Surface chemistry of a two-helix minibinder on a Lactobacillus HTH cro/C1-type protein, mutant by mutant

The target here is an HTH cro/C1-type domain-containing protein from Lactobacillus, and the sequence shown may be one domain of it. The binder covers a mixed patch. Its middle is a greasy strand rich in valine, isoleucine and phenylalanine. On one side is the edge of a helix offering leucine and glutamine, and on the other a loop crowded with tyrosine, phenylalanine, proline, cysteine and glycine that ends in an arginine. Charged residues are scattered around the rim. Such a patch offers flat aromatic faces, a hydrophobic strand and a few places for charge pairing.

All structures and binding effects described here come from computer modelling, not from experiments.

Target sequence: MKNRIKELRQNRKLSQNDIAKLLGVTRQAVSLYEQGKRQLNKNNIDTLAKYFNVSALYLQGYLIAECRWCGNKFVLTSDKDKDRYFYCPFCGRSPLTFKTK
Starting binder sequence: GIERIREILEFRRRRERRQERYVKIYPRNAKRVREEIKKSSDEEEVKELKEIVEEGARRLAAIRRRFKVKMKILEEFLREQ

Folding the sequences together gives this model.
Amino acid sequence: MKNRIKELRQNRKLSQNDIAKLLGVTRQAVSLYEQGKRQLNKNNIDTLAKYFNVSALYLQGYLIAECRWCGNKFVLTSDKDKDRYFYCPFCGRSPLTFKTK
Amino acid sequence: GIERIREILEFRRRRERRQERYVKIYPRNAKRVREEIKKSSDEEEVKELKEIVEEGARRLAAIRRRFKVKMKILEEFLREQ
Repeated sequence: MKNRIKELRQNRKLSQNDIAKLLGVTRQAVSLYEQGKRQLNKNNIDTLAKYFNVSALYLQGYLIAECRWCGNKFVLTSDKDKDRYFYCPFCGRSPLTFKTK
Repeated sequence: GIERIREILEFRRRRERRQERYVKIYPRNAKRVREEIKKSSDEEEVKELKEIVEEGARRLAAIRRRFKVKMKILEEFLREQ
């Protein structure tokens, strides 16, 4: 599953080297994390999540949707699915909220 | 009246179309989440994701059962008209 490290870094106009310094790793390691070819350990996940002010789940590519009306939640693994879930699958009302934190 | 029946049928058809889309999407996403959970070593992450997926599956099944019953009742009402 694709994480959001590259997206969050680019939104803040940071280089891969800026992330490397933050984590105490090489720029090459950051590139591999962004590609999903190397997995982050928990400490690095928590560091990035705190730095970007997002949840660890959001950082790793999950998206939790919650219905304001019925309070039910469900998990998406792709932002593509946000457009498919205009209505709550449990109560049929709209809109849903999508949590980043 | 006939106009009320038409309104009920239109509401049912809109809800059926919405439910059909979500029925296809939700099980696929739940399967993907379960597969990603198998790759995770973070016990807190796994617990949170499992709770959401399993609760959602239970609620959707209950909704499908209630929807089927309501459709049957409406169809019987229409047959009696």

The starting binder is an 81-residue minibinder that uses two helices. On helix 1, Arg18 and Tyr22 lie on the target's aromatic loop (Tyr85, Tyr87, Pro89), Ile25 packs on Tyr85, Tyr26 on Phe74 and Val33 on Val75. Arg32 pairs with the target's Asp81. On helix 2, Leu49 fills a pocket lined by Leu57, Tyr62 and Val75, Ile52 covers Ile64, Lys73, Phe74 and Val75, and Arg59, Leu60 and Ile63 gather around Phe90. Between the helices, the binder's Asp42 pairs with the target's Lys42.

1. The first mutant is Asp42Leu/Leu49Phe, made on the starting sequence. The modelled interaction gets much weaker, and the parent sequence stays as it was. Asp42 sits in the loop between the helices and forms a salt bridge with the target's Lys42, while Leu49 on helix 2 packs against Leu57, Tyr62 and Val75. With both replaced, the model finds no placement it can trust, so there are no new contacts to read. Leucine cannot pair with a lysine, and phenylalanine is bulkier than the leucine it replaces; either change could plausibly hurt. Since they come together, the blame cannot be divided.

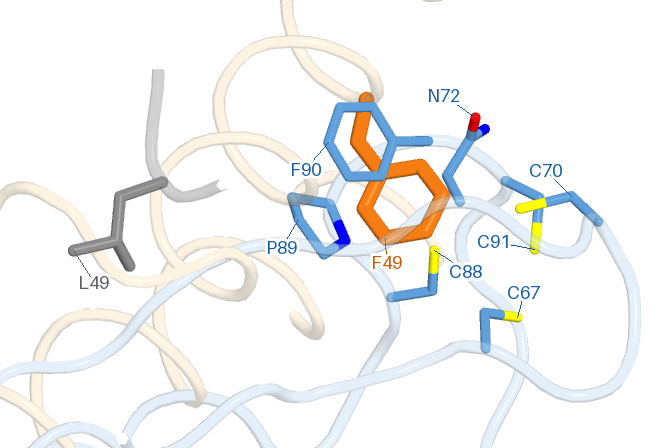
Close-up of Leu49Phe laid onto the earlier design's pose, with the old side chain in gray, the new one in orange and target residues, including Asn72, Pro89 and Phe90, in blue. Here and below, any dashes link polar atoms that lie close in one sampled model; the discussion ignores those that don't recur across predictions.

2. Next comes Asn29Phe, on helix 1. It is strongly disfavored by the calculation, so Asn29 remains. In the parent sequence this asparagine only grazes its surroundings: Val75, Leu76, Thr77, Asp81 and Tyr85 of the target. The phenylalanine version has no reliably modelled position, so its contacts are unknown. A likely reason is size: a large aromatic ring may not fit where a small polar side chain sits lightly among several target residues.

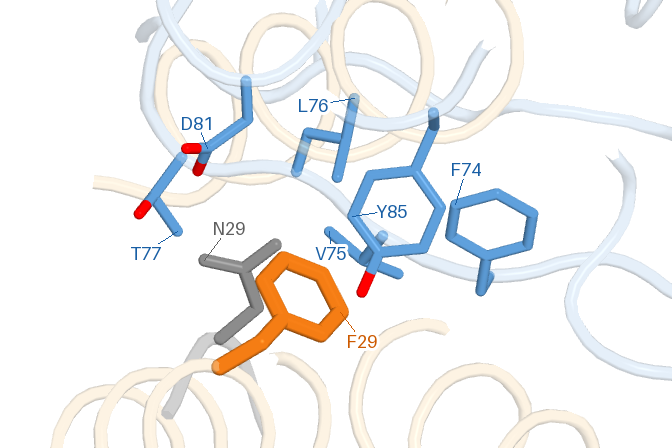
Close-up of Asn29Phe laid onto the earlier design's pose, near Val75, Thr77, Asp81 and Tyr85 of the target.

3. The mutant Glu45Asp/Leu60Ile changes two places on helix 2. It brings a predicted gain, and both mutations are carried forward: the parent sequence now has Asp45 and Ile60. Glu45 packed on the target's Leu57 and hydrogen-bonded to Gln60; the shorter Asp45 makes just a light contact with Leu57. At position 60, isoleucine packs on Phe90 as leucine did. Elsewhere, Tyr26 now reaches Pro89 and Asn29 packs on Tyr85, while Glu48 lets go of Leu57. The direct contacts at the mutated positions do not improve, so they do not explain the gain, and nothing here separates the two mutations.

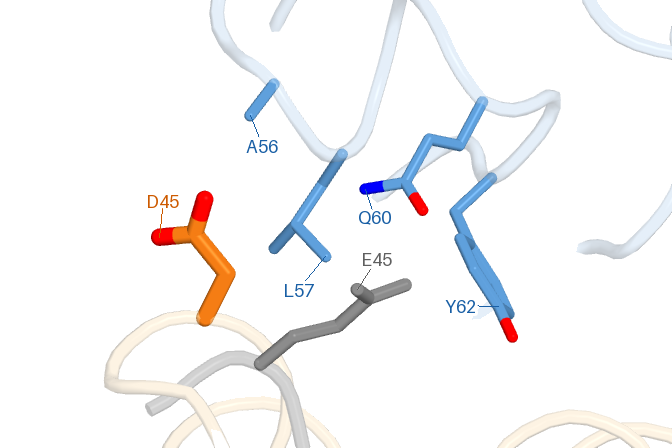
Close-up of Glu45Asp near Ala56, Leu57, Gln60 and Tyr62 of the target.

4. Ile60Thr alters one of the residues just introduced. The calculation sees practically no difference, and the parent sequence keeps Ile60. Both side chains pack on the target's Phe90. Threonine is similar in shape to isoleucine but smaller and more polar, and it still has a methyl group to offer the ring, which may be why the swap is tolerated.

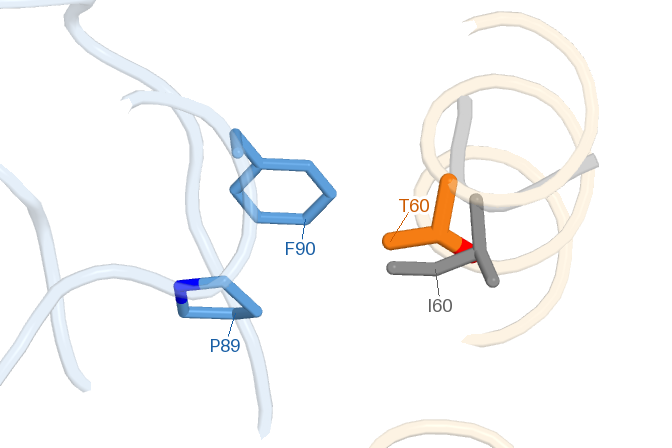
Close-up of Ile60Thr beside Pro89 and Phe90 of the target.

5. Leu49Val tests the helix 2 pocket residue by itself. There is a large predicted loss, and Leu49 stays. Leucine packs on Leu57, Tyr62 and Val75; valine holds on to Leu57 alone. The whole pose also shifts. Arg18 no longer hydrogen-bonds to the backbone of Gly92, and Arg15 moves away from Arg93, while Gln19 picks up a hydrogen bond to the backbone of Pro89, Tyr22 packs on Phe74 and Asn29 on Thr77. The probable cause is that valine is too short to fill the space leucine occupies, and the new contacts do not make up for it in the model.

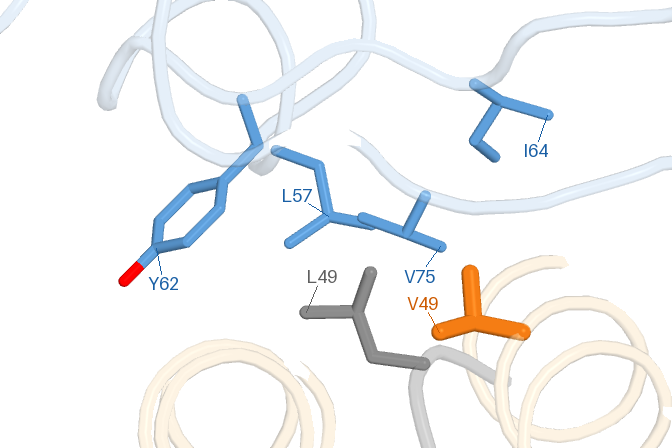
Close-up of Leu49Val among Leu57, Tyr62, Ile64 and Val75 of the target.

6. Gln19Val/Leu49Ile pairs a helix 1 mutation with another change at the same pocket. The modelled interaction again weakens greatly, and neither mutation is adopted. In the parent sequence, Gln19 hydrogen-bonds to the backbone of Phe90 and packs on Phe90 and Cys91, while Leu49 sits against Leu57, Tyr62 and Val75. The mutant has no dependable predicted pose. Valine cannot form the side-chain hydrogen bond that glutamine makes, which may contribute, but isoleucine at 49 is never seen here without Gln19Val, so the two effects stay tangled.

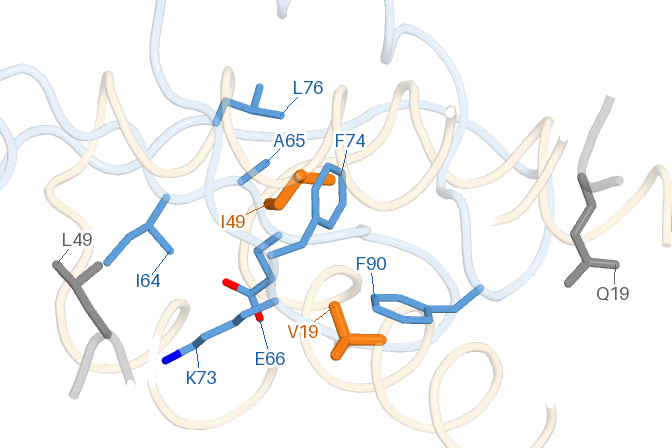
Close-up of Leu49Ile and Gln19Val laid onto the earlier design's pose, near Ile64, Lys73, Phe74 and Phe90 of the target.

7. Arg32Tyr sits on helix 1, near the target's charged rim. The prediction turns sharply against it, so Arg32 is retained. This arginine pairs with Asp81 in the starting model, but in the current parent sequence it is listed close to the target's Arg84, a like charge that should be unfavorable. Removing it might therefore look harmless, yet the tyrosine mutant cannot be placed with confidence. One possible reason is that tyrosine has no positive charge with which to pair with Asp81, though the current contacts alone do not prove the point.

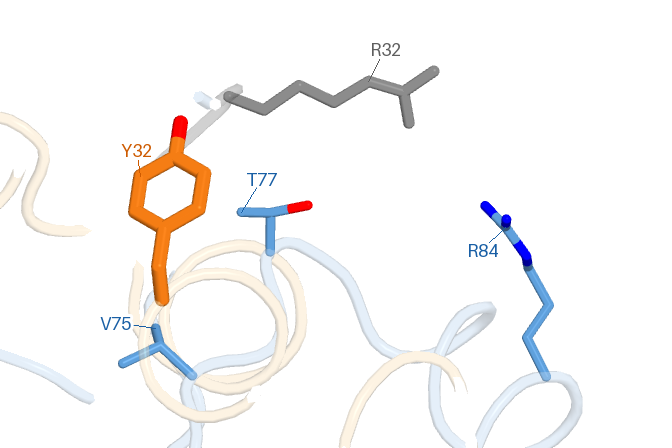
Close-up of Arg32Tyr laid onto the earlier design's pose, near Val75, Thr77 and Arg84 of the target.

8. Tyr26Phe removes just a hydroxyl group from helix 1. Even so, the predicted loss is large, and Tyr26 is kept. The tyrosine packs on the target's Pro89; the phenylalanine has no lasting contact, and the pose moves. Phe11 now touches Gly92 and Tyr22 reaches Phe74 and Phe90, but Arg18 loses its hydrogen bond to the backbone of Gly92 and Arg15 its packing on Arg93. No hydrogen bond from the Tyr26 hydroxyl is listed in the parent sequence, so the contacts show what changes without saying why so small an edit matters so much.

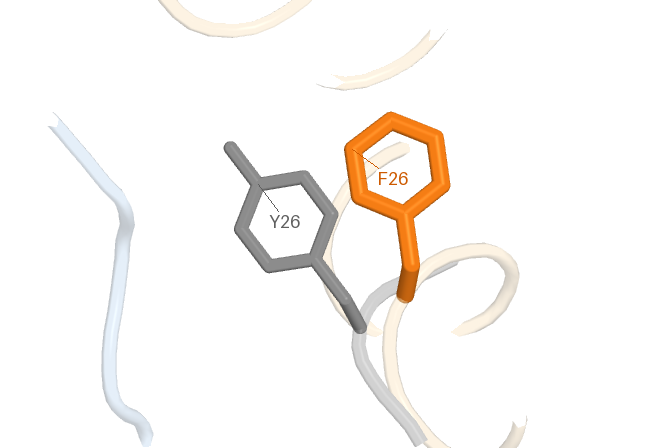
Close-up of Tyr26Phe with the old binder laid onto the new pose, where no target residue is close enough to be drawn.

9. Val23Ala shortens another helix 1 side chain. This one is favored by the calculation, and Ala23 joins the parent sequence. Valine and alanine alike just brush the target's Pro89, and the one listed change elsewhere is a loss, Asn29 coming off Tyr85. The contacts therefore do not account for the gain. What can be said is that the light touch on Pro89 does not need valine's extra bulk.

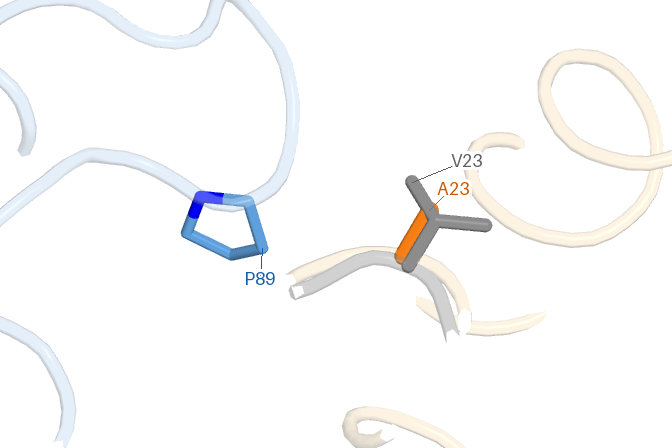
Close-up of Val23Ala beside Pro89 of the target.

10. Ile60Arg returns to the helix 2 position facing Phe90. The modelled interaction becomes weaker, and Ile60 remains in place. Isoleucine packs on Pro89 and Phe90. Arginine still lies on Phe90 and adds a side-chain hydrogen bond to the backbone of Pro89, but that does not compensate in the prediction. Perhaps a long, charged side chain pays too much to leave water beside these hydrophobic residues, a cost that small, uncharged threonine would largely avoid.

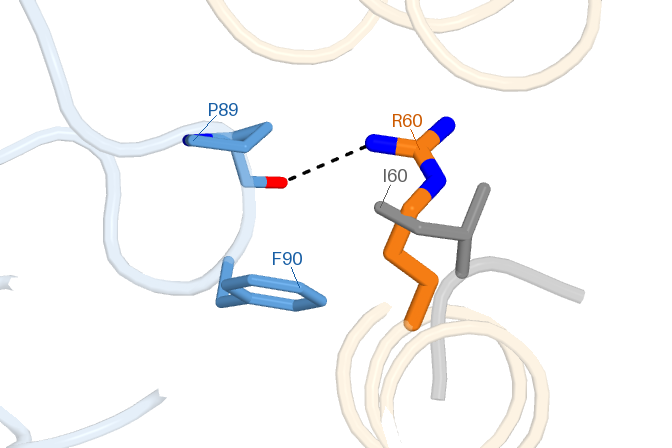
Close-up of Ile60Arg beside Pro89 and Phe90 of the target.

11. Arg18Asn changes the helix 1 residue that lies over the target's loop. It produces a severe predicted loss, and the parent sequence holds on to Arg18. The arginine packs on Tyr87 and hydrogen-bonds to the backbone of Gly92. Asparagine merely skims Arg84, Tyr85, Tyr87 and Pro89. The damage spreads: Tyr22 loses its hydrogen bond to the backbone of Arg84, the binder's backbone at Glu36 loses one to Tyr62, and the salt bridge between the binder's Asp42 and the target's Lys42 disappears. Asparagine is probably too short to do what arginine does here.

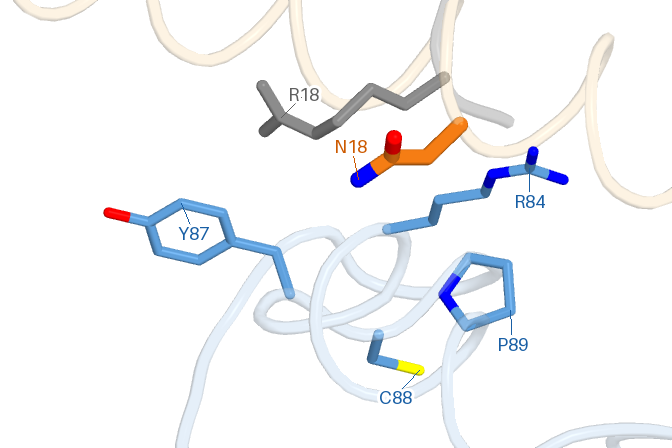
Close-up of Arg18Asn with the old binder laid onto the new pose, near Arg84, Tyr87, Cys88 and Pro89 of the target.

12. Ile52Leu swaps one greasy side chain for another in the middle of helix 2. The result is a tie as far as the calculation can tell, and Ile52 stays. Isoleucine covers Ile64, Lys73, Phe74 and Val75; leucine keeps all of these except Phe74. Tyr22 also loses its hydrogen bond to the backbone of Arg84. Leucine is as hydrophobic and about as large as isoleucine, which likely explains why the strand accepts either.

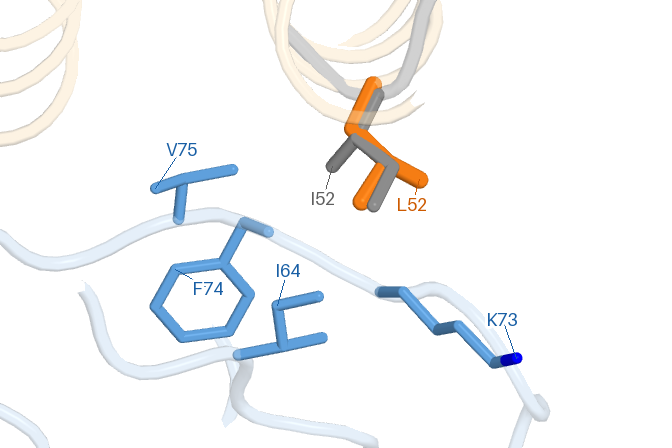
Close-up of Ile52Leu over Ile64, Lys73, Phe74 and Val75 of the target.

13. Arg15Lys/Arg18Tyr remodels two neighbors on helix 1. The pair is disfavored by the calculation, and both arginines remain. Arg15 packs on Cys91, Gly92 and Arg93, despite its like charge near Arg93; Lys15 keeps Cys91 and Gly92 but leaves Arg93. Tyr18 still packs on Tyr87, yet the hydrogen bond from Arg18 to the backbone of Gly92 is gone. A new salt bridge between the binder's Glu48 and the target's Lys99 does not rescue the mutant. The lost hydrogen bond is a reasonable suspect, but the share of each mutation is unknown.

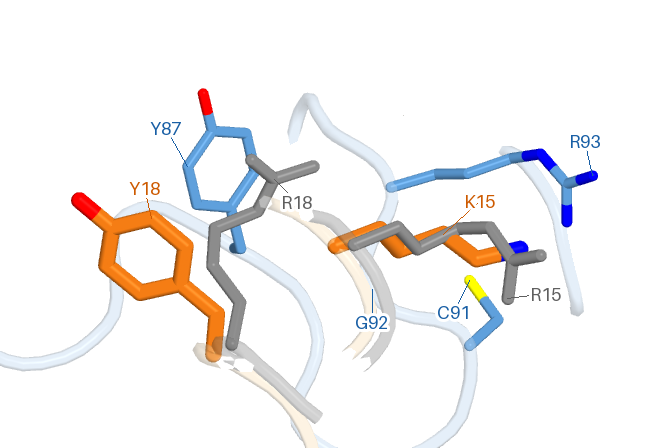
Close-up of Arg15Lys and Arg18Tyr near Tyr87, Cys91, Gly92 and Arg93 of the target.

14. Ile52Tyr puts an aromatic residue at the strand-facing position. A predicted loss follows, and Ile52 is kept. Tyrosine packs on Ile64, Lys73 and Val75 but not Phe74, the same set that leucine keeps, so these direct contacts do not tell the two apart. The differences lie further away: the backbone of Glu36 loses its hydrogen bond to Tyr62, and Asp45 trades a salt bridge with the target's Lys42 for contacts with Leu57 and Gln60. Tyrosine's greater size and its polar hydroxyl may suit this greasy spot less well.

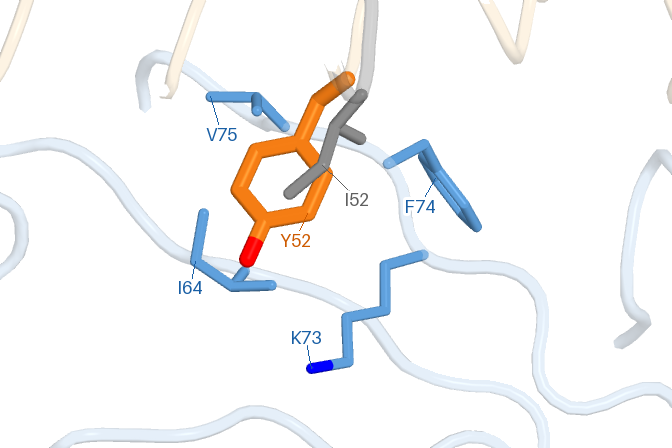
Close-up of Ile52Tyr over Ile64, Lys73, Phe74 and Val75 of the target.

15. Tyr22His changes the ring that helix 1 lays on the target's loop. No meaningful change is predicted, and Tyr22 stays. Both side chains hydrogen-bond to the backbone of Arg84 and pack on Tyr85, Tyr87 and Pro89. Histidine is also aromatic and able to hydrogen-bond, which fits with its standing in for tyrosine here.

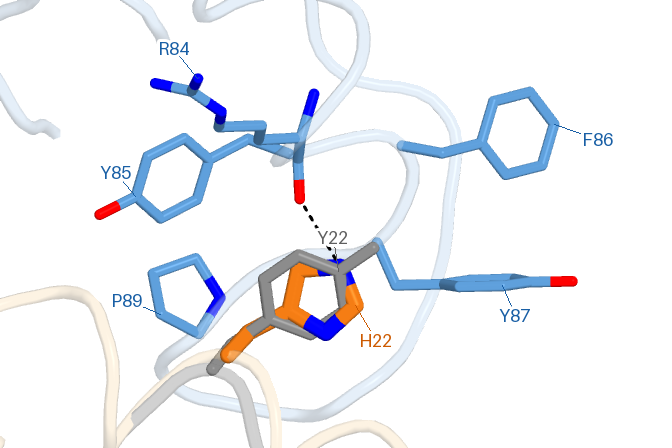
Close-up of Tyr22His among Arg84, Tyr85, Tyr87 and Pro89 of the target.

16. Ile63Gly strips a side chain from helix 2. The modelled interaction gets stronger, and Gly63 enters the parent sequence. Isoleucine packed on Phe90; glycine has no lasting contact with the target. Gln19 gains packing on Gly92, while Tyr22 loses its hydrogen bond to the backbone of Arg84. These contacts do not clearly explain the gain. They do suggest that Phe90 can spare this partner, with Arg59 and Ile60 still close by. Glycine usually makes a helix less stable, a separate concern that a better predicted interface does not settle.

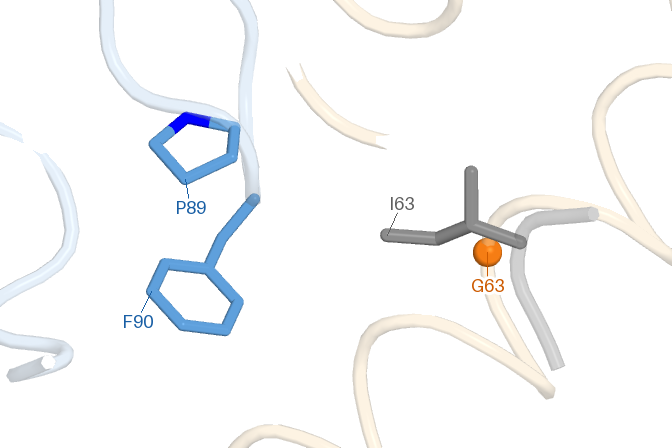
Close-up of Ile63Gly beside Pro89 and Phe90 of the target.

17. Met71Ile lies further along helix 2. The prediction barely moves, and Met71 is retained. Neither side chain has a steady contact with the target. Around them, Gln19 shifts from Gly92 to Pro89, Glu48 packs on Leu57 and Phe67 on Cys91, while Arg18 drops its hydrogen bond to the backbone of Gly92. A position this remote from the target has little direct influence, so a neutral outcome is unsurprising.

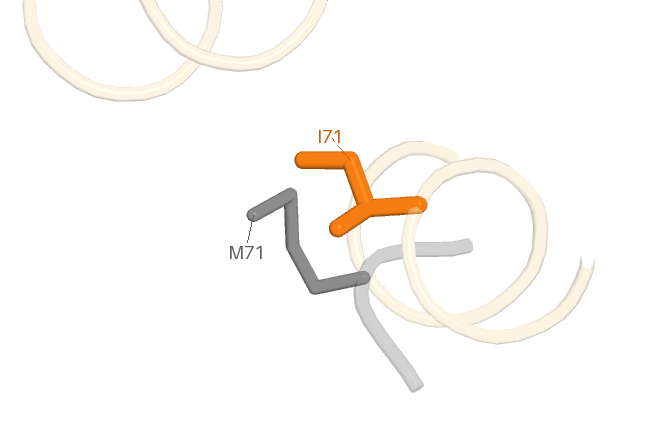
Close-up of Met71Ile with the old binder laid onto the new pose, where no target residue is close enough to be drawn.

18. Phe67Ile is also on helix 2. It comes out weaker in the model, and Phe67 stays. The phenylalanine has no steady target contact in the parent sequence, and the isoleucine just grazes Cys91. The interface contacts offer no explanation for the loss.

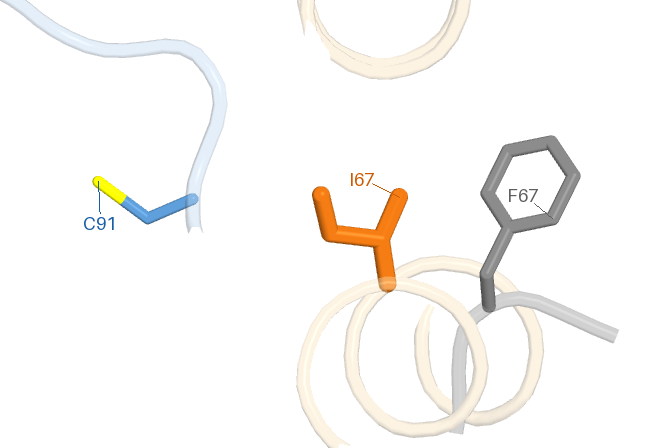
Close-up of Phe67Ile with the old binder laid onto the new pose, near Cys91 of the target.

The best design overall is therefore the parent sequence left after mutant 16, carrying Val23Ala, Glu45Asp, Leu60Ile and Ile63Gly. Its predicted interaction is far stronger than that of the starting binder, and its interface is modelled with confidence.

Final binder sequence: GIERIREILEFRRRRERRQERYAKIYPRNAKRVREEIKKSSDEEDVKELKEIVEEGARRIAAGRRRFKVKMKILEEFLREQ

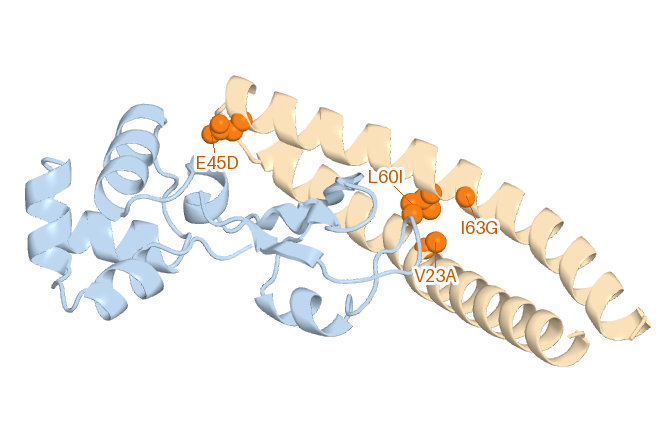
The whole final complex, with the target in pale blue, the binder in pale orange and the side chains that differ from the start shown as orange spheres.

What does this target want from a binder? The predictions favor a hydrophobic core on helix 2. Leu49 matters most clearly: it fills the pocket of Leu57, Tyr62 and Val75, and valine is too small a substitute. Phenylalanine and isoleucine also fare badly there, but only alongside other mutations. Position 52, over the strand, accepts isoleucine or leucine and is better without tyrosine. Position 60, against Phe90, tolerates isoleucine or threonine but not arginine's charge and length.

On helix 1, the aromatic loop calls for a ring at position 22, where tyrosine and histidine do equally well, and for tyrosine rather than phenylalanine at 26. Arg18 suits its place because it can both pack on Tyr87 and hydrogen-bond to the backbone of Gly92; asparagine fails, and tyrosine, tested together with Arg15Lys, is also weaker. Keeping Arg32 near Asp81 is favored, as is a small polar residue at 29 in place of a bulky ring.

Bulk is not always welcome: alanine at 23 and glycine at 63 both improve the prediction, for reasons the contacts leave open. Asp42, opposite the target's Lys42, is worth keeping, though its loss is only modelled together with Leu49Phe. Phe67 is also best left alone, even without a steady contact to justify it.